# Designing a minibinder against a Nocardioides DUF4157 protein

The target is a DUF4157 domain-containing protein from Nocardioides.

Target sequence: MGMVSTREQRRRAARGSRQALLVTVLALAWARLWRRPVRFDETAGIFVAVGVPLGAVRAGTSYAGVYLARREPDAAMLRHEAVHAEQWARHGLSFPFRYWLEELRHRGSRNRFEIEAGLEDGDYAG

Starting binder sequence: MKTKKEIVKEIKEKTKGILNLMDDDFDKDVVEETKEFLDSLDDDDVLMLGFILYKIFRKGLIQ

Backbone model:
């Protein structure tokens, strides 16, 4: 059935975090519901799914070890999103709430999670 | 009106339903492990999960 994920890929994508693994599995299920191919990027250690509906998100959004993108990401974007996967593993289910709080205080390029992920890699600075 | 307990129960049930979508061809081990882990989460973690599910499955209706 198409793009089968392995146990090793999912654990690696979740960076060994059980809460991040839960989110990773749910995001993979979502991509499958939309019948979008999912690939595992060996260098970044994350899954990528292109063309899943994202609402107002411009380039894509990370859900733990899965990057849901509007367009195929380049290598710099993948490095950026791999740091988000580590942030998800570090903070677990609280990560999106911490991210949203930081975004409210420091919009965009001043968000500390985006600075840590590398602004050049994520299209903030070029 | 739904109570906190009812909301938590619904989130767990919906999550297990989603996990069953992964069951047939891929990874019965991960589905079972994930359901066990889900059942170990306290109510506050489950509520956070519910918000994450909303973001994933509602097409980002909240900006």
């Amino acid at each position: 059935m198409g793009m089968v994920s392995t146990r090793e890929q999912r654990r690696r994508a979740a960076r060994g975090s059980r809460q991040a693994l839960l989110v990773t599995v749910l995001a993979l299920a979502w991509a499958r519901l939309w019948r979008r191919p999912v690939r595992f990027d060996e260098t970044a250690g994350i899954f990528v799914a292109v063309g899943v509906p994202l609402g107002a998100v411009r380039a894509g959004t990370s859900y733990a070890g899965v990057y849901l993108a509007r367009r195929e990401p380049d290598a710099a974007m993948l490095r950026h999103e791999a740091v988000h996967a580590e942030q998800w593993a570090r903070h677990g289910l609280s990560f999106p709430f911490r991210y949203w709080l930081e975004e409210l205080r420091h919009r965009g390029s001043r968000n500390r999670f985006e600075i840590e992920a590398g602004l050049e890699d994520g299209d903030y600075a070029g | 009106m739904k109570t906190k307990k009812e909301i938590v129960k619904e989130i767990k049930e919906k999550t297990k339903g989603i996990l069953n979508l992964m069951d047939d061809d891929f990874d019965k081990d991960v589905v079972e492990e994930t359901k066990e882990f889900l059942d170990s989460l306290d109510d506050d973690d489950v509520l956070m999960l519910g918000f994450i599910l909303y973001k994933i499955f509602r097409k980002g209706l909240i900006q």

Every structure and binding effect described here is predicted by computation, not measured.

## Step 1: I52V

Taken alone, the I52V variant is predicted to bind more tightly than the starting sequence. Ile52, in the binder's third helix, packs against target Trp88, Leu93 and Pro96. Valine, one carbon smaller, keeps only Trp88. Nearby, binder Phe51 gains target Pro96 and binder Phe57 gains target Leu26 and Ala27, while binder Leu53 and Ile56 lose target Leu26 and Trp30, respectively. The smaller side chain may let the helix settle differently. This variant becomes the parent sequence.

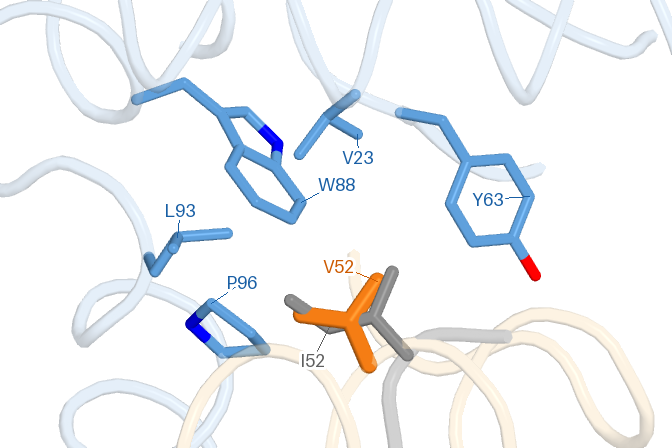
I52V with target Val23, Tyr63, Trp88, Leu93 and Pro96, showing the old side chain in gray, the new one in orange and target residues in blue. The close-ups each come from a single predicted structure, whose polar contacts are dashed; the text counts only contacts that most of the models share.

## Step 2: K59E

The modeled complex suggests that K59E leaves binding about the same as in the parent sequence. Lys59, in the binder's C-terminal loop, only grazes target Leu54, Ala56 and Val57, and glutamate brushes these plus Gly55. With no charged partner among them, reversing the charge probably matters little. Lys59 stays.

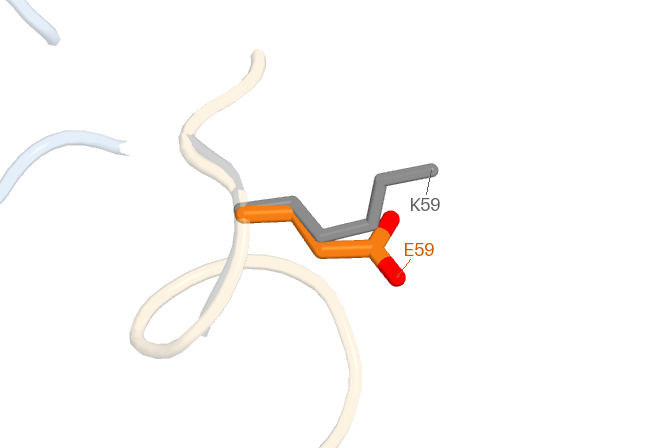
K59E, with no target residue close enough to be drawn.

## Step 3: L61F

L61F, in the same loop, has a roughly neutral influence on predicted binding. Leu61 packs against target Pro96, Tyr99 and Trp100, and its backbone hydrogen-bonds to target Thr61. Phenylalanine gives all this up and only skims target Trp30. Binder Phe26 gains target Leu28, while binder Phe57 loses target Ala27 and Tyr63. The contacts do not explain why these losses cost so little. Leu61 is retained.

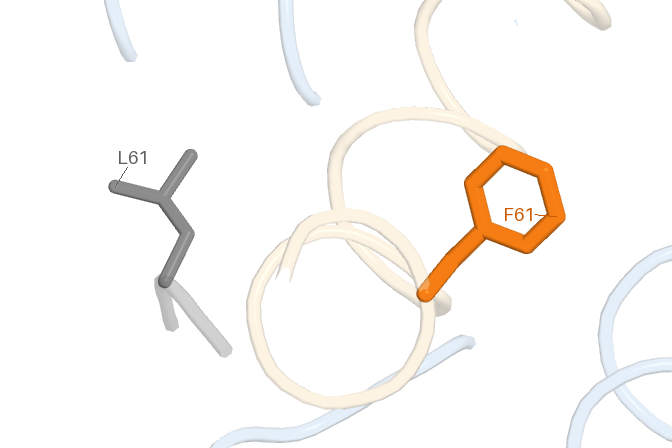
L61F, with the old binder laid onto the new pose and no target residue near enough to draw.

## Step 4: E33L

Predicted engagement of the target wanes with E33L. Glu33, in the binder's second helix, forms a salt bridge with target Arg7, whereas leucine makes only glancing contact with target Arg18. Binder Met48 also loses target Ser94, and binder Phe57 loses target Tyr63. An uncharged, greasy side chain seems a poor match for this arginine-rich stretch. The change is dropped.

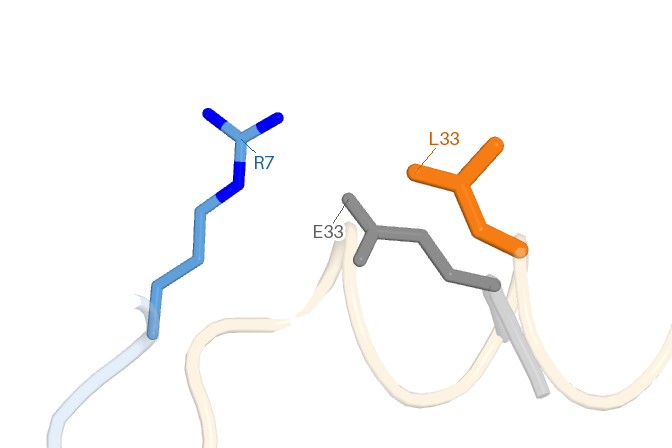
E33L with target Arg7.

## Step 5: L19E

The L19E variant is predicted to bind far less strongly than the parent sequence. Leu19, in the binder's first helix, rests against target Leu26, while glutamate makes no lasting contact with the target. Burying a charge beside a hydrophobic surface is costly, which may explain the drop, though the binder's own packing could suffer too. Leu19 stays.

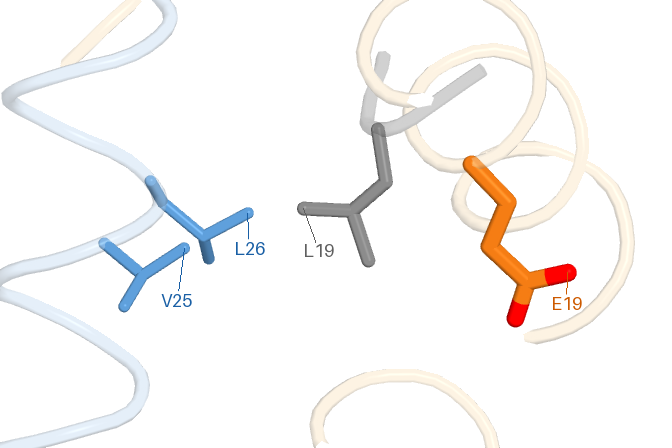
L19E with target Val25 and Leu26.

## Step 6: F37L

On its own, F37L is expected to make the binder hold less tightly than the parent sequence. Phe37, in the second helix, lies against target Arg18, Gln19 and Leu22. Leucine keeps Arg18 and Leu22 but trades Gln19 for Leu21. A new salt bridge from binder Asp29 to target Arg7 and packing of binder Leu41 on target Leu93 do not compensate. The flat phenyl ring probably fits this surface better, and it is kept.

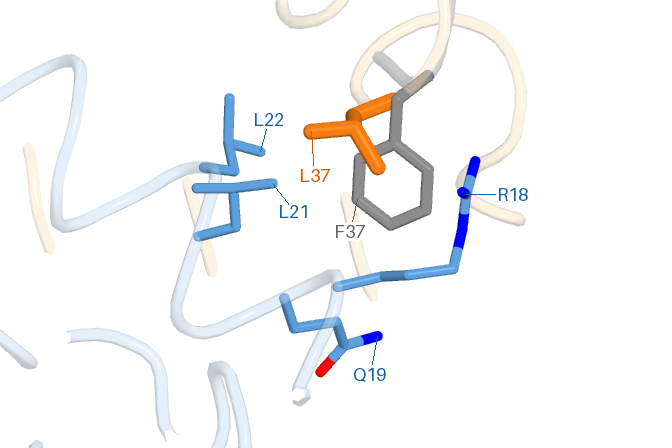
F37L with target Arg18, Gln19, Leu21 and Leu22.

## Step 7: I18Y

The modeled complex suggests that I18Y makes little difference to binding. Ile18, in the first helix, packs on target Leu26, whereas tyrosine just brushes target Leu33. Binder Met22 gains target Leu33, and binder Phe26 gains target Leu28 and Ala29, so new hydrophobic packing may offset the loss. The parent sequence is unchanged.

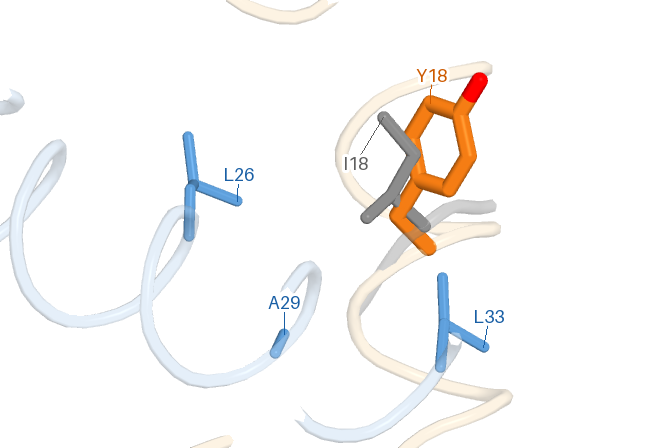
I18Y with target Leu26, Ala29 and Leu33.

## Step 8: L61A

L61A is about neutral for predicted binding. Alanine keeps the loop's backbone hydrogen bond to target Thr61 but loses the packing on target Pro96, Tyr99 and Trp100. Binder Phe26 again gains target Leu28, and binder Phe57 loses target Tyr63. With both phenylalanine and alanine tolerated, the leucine's packing appears dispensable. The change is not carried forward.

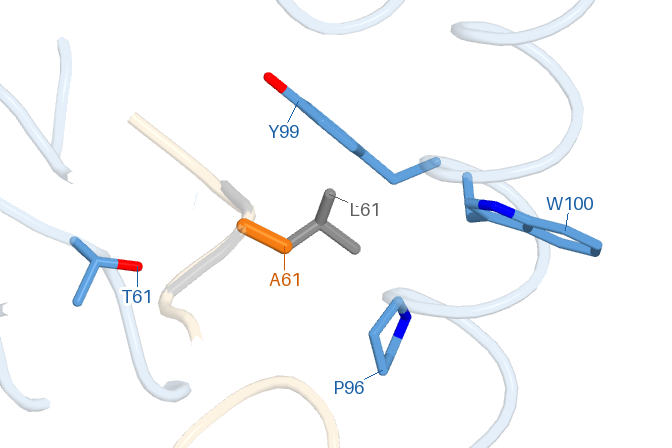
L61A with target Thr61, Pro96, Tyr99 and Trp100.

## Step 9: E33D

Computed engagement of the target holds about steady with E33D. The shorter aspartate loses the salt bridge to target Arg7 and only grazes target Arg18, just as leucine does. Binder Phe26 gains target Leu28, and binder Met48 loses target Ser94. Since aspartate is tolerated and leucine is not, negative charge or polarity seems to matter more than that particular bridge. Glu33 stays.

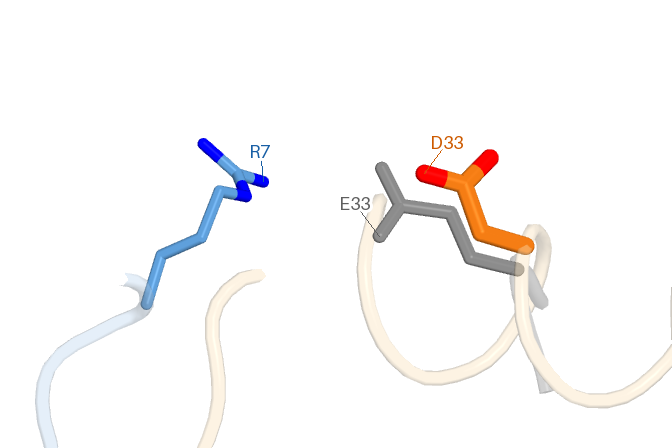
E33D with target Arg7.

## Step 10: I56M

The I56M variant is predicted to bind more strongly than the parent sequence. Ile56, in the third helix, packs on target Tyr63 and Pro96, and its backbone hydrogen-bonds to that tyrosine. Methionine keeps both Tyr63 interactions and exchanges Pro96 for target Leu26, Ala27 and Trp30. Its longer, flexible chain plausibly fills this hydrophobic site better.

Binder Phe57 gives up target Leu26, Ala27 and Tyr63. Meanwhile, binder Val52 gains packing on target Tyr63, the backbone of binder Lys55 hydrogen-bonds to it, and binder Lys59 reaches target Pro53. The parent sequence is now I52V+I56M.

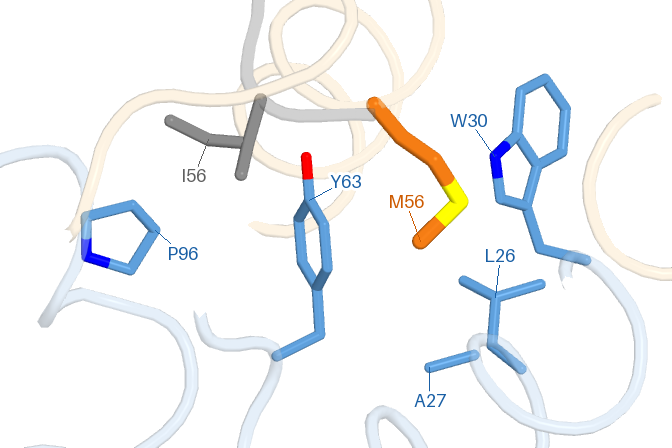
I56M with target Leu26, Ala27, Trp30, Tyr63 and Pro96.

## Step 11: I62V

Taken alone, I62V is expected to bind about as tightly as the parent sequence. Ile62, in the C-terminal loop, packs against target Ser62, His84, Trp88, Phe95, Pro96 and Tyr99. Valine retains His84, Phe95 and Tyr99, along with backbone hydrogen bonds to target Thr61 and Ser62. Binder Phe26 loses target Val4. The surviving bonds and aromatic packing apparently suffice. Ile62 is retained.

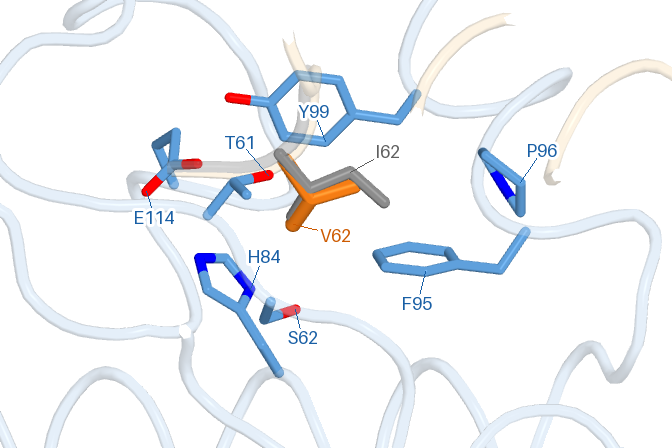
I62V with target Thr61, Ser62, His84, Phe95, Pro96, Tyr99 and Glu114.

## Step 12: M48V

The modeled complex suggests that M48V loosens binding relative to the parent sequence. Met48, in the third helix, spans target Leu93, Ser94 and Phe97, but valine reaches only Leu93. Elsewhere, binder Met22 gains target Met3, and binder Phe26 loses target Val4. Valine is probably too short to cover the patch, and its branching is also less suited to a helix. The change is discarded.

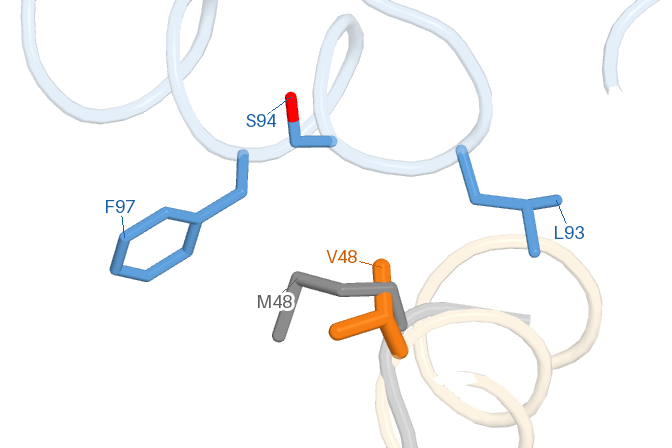
M48V with target Leu93, Ser94 and Phe97.

## Step 13: V30T

V30T, in the second helix, has little net influence on predicted binding. Val30 packs on target Arg10 and Val25, while the similarly shaped threonine hydrogen-bonds to target Arg7 and Arg10. Binder Phe26 shifts from target Val4 to Arg10, binder Val52 shifts from target Tyr63 to Val23, and binder Lys59 loses target Pro53. Polar bonding and packing seem to trade about evenly. Val30 stays.

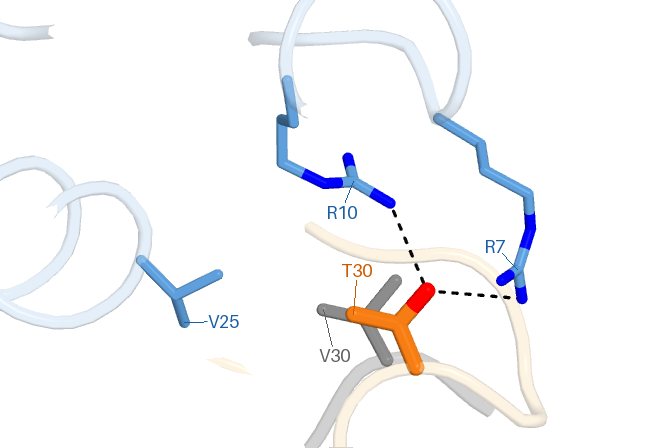
V30T with target Arg7, Arg10 and Val25.

## Step 14: R58K

Modeled engagement persists essentially unchanged with R58K. At the end of the binder's third helix, arginine and lysine alike only skim target Gly55. The swap preserves the charge and likely disturbs little. It is not adopted.

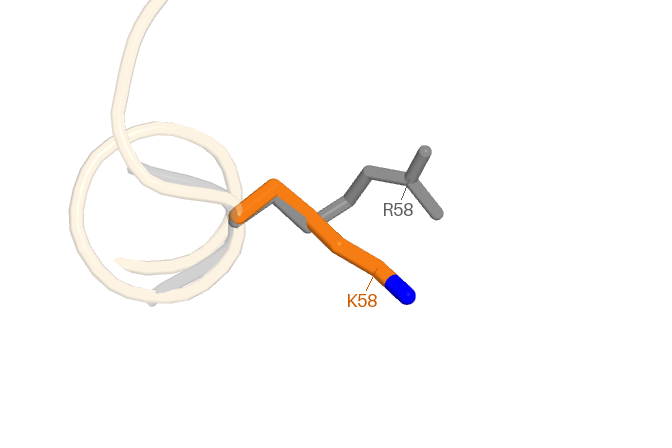
R58K, with no target residue within drawing range.

## Step 15: D25S

The D25S variant is predicted to bind about as strongly as the parent sequence. Asp25, in the first helix, packs against target Arg32 and forms a salt bridge with it, whereas serine has no stable target contact. The bridge seems to add little, perhaps because water competes for both charges. Asp25 is kept.

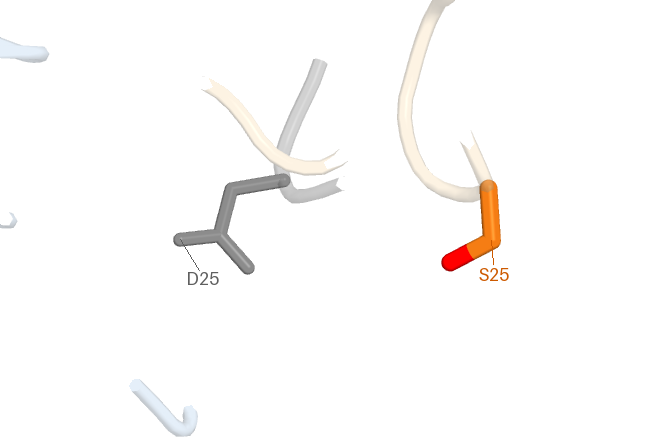
D25S, with the old binder laid onto the new pose and no target residue close enough to be drawn.

## Step 16: F37W

By itself, F37W is predicted to bind far less tightly than the parent sequence. Tryptophan touches the same target residues as phenylalanine: Arg18, Gln19 and Leu22. However, binder Val30 loses target Val25, binder Lys59 loses target Pro53, and binder Phe26 moves from target Val4 to Arg10. These shifts hardly explain so large a drop. Since leucine also does worse, the site may be particular about size and shape. Phe37 stays.

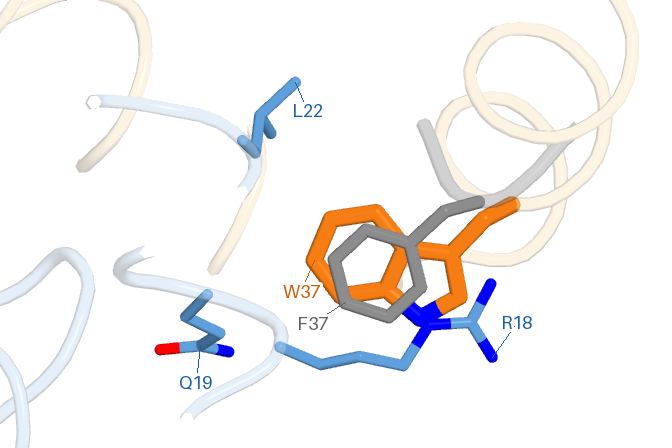
F37W with target Arg18, Gln19 and Leu22.

## The resulting design

The best design is I52V+I56M. It is predicted to bind better than the starting sequence, and its interface is modeled with confidence.

Final binder sequence: MKTKKEIVKEIKEKTKGILNLMDDDFDKDVVEETKEFLDSLDDDDVLMLGFVLYKMFRKGLIQ

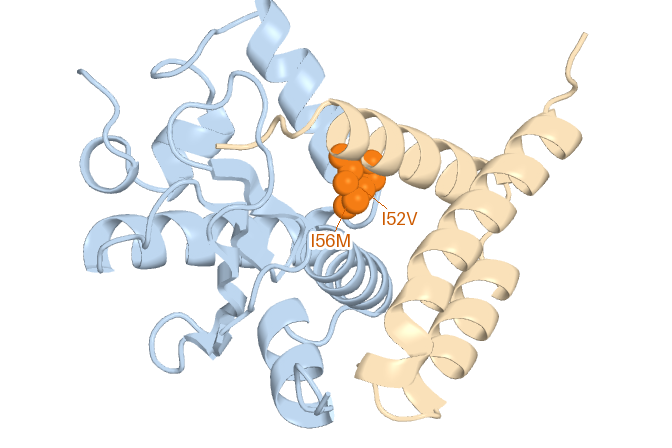
The whole final complex, with the target in pale blue, the binder in pale orange and the side chains changed by I52V+I56M as orange spheres.

## What this target wants from a binder

The predictions favor well-fitted hydrophobic side chains along the binder's third helix. Valine is preferred to isoleucine at position 52, against target Tyr63, Trp88 and Pro96. Methionine's reach suits position 56, against target Leu26, Ala27, Trp30 and Tyr63, and position 48, across target Leu93, Ser94 and Phe97.

In the other helices, the predictions favor leucine at binder position 19, phenylalanine at 37 against target Arg18, Gln19 and Leu22, and either acidic residue at 33 near the target's arginines. Binder positions 18, 25, 30, 58, 59, 61 and 62 each tolerate the changes tried, even where contacts disappear.

The changes to avoid are glutamate at binder position 19 and tryptophan at 37, which carry the largest predicted penalties, followed by leucine at 33 or 37 and valine at 48.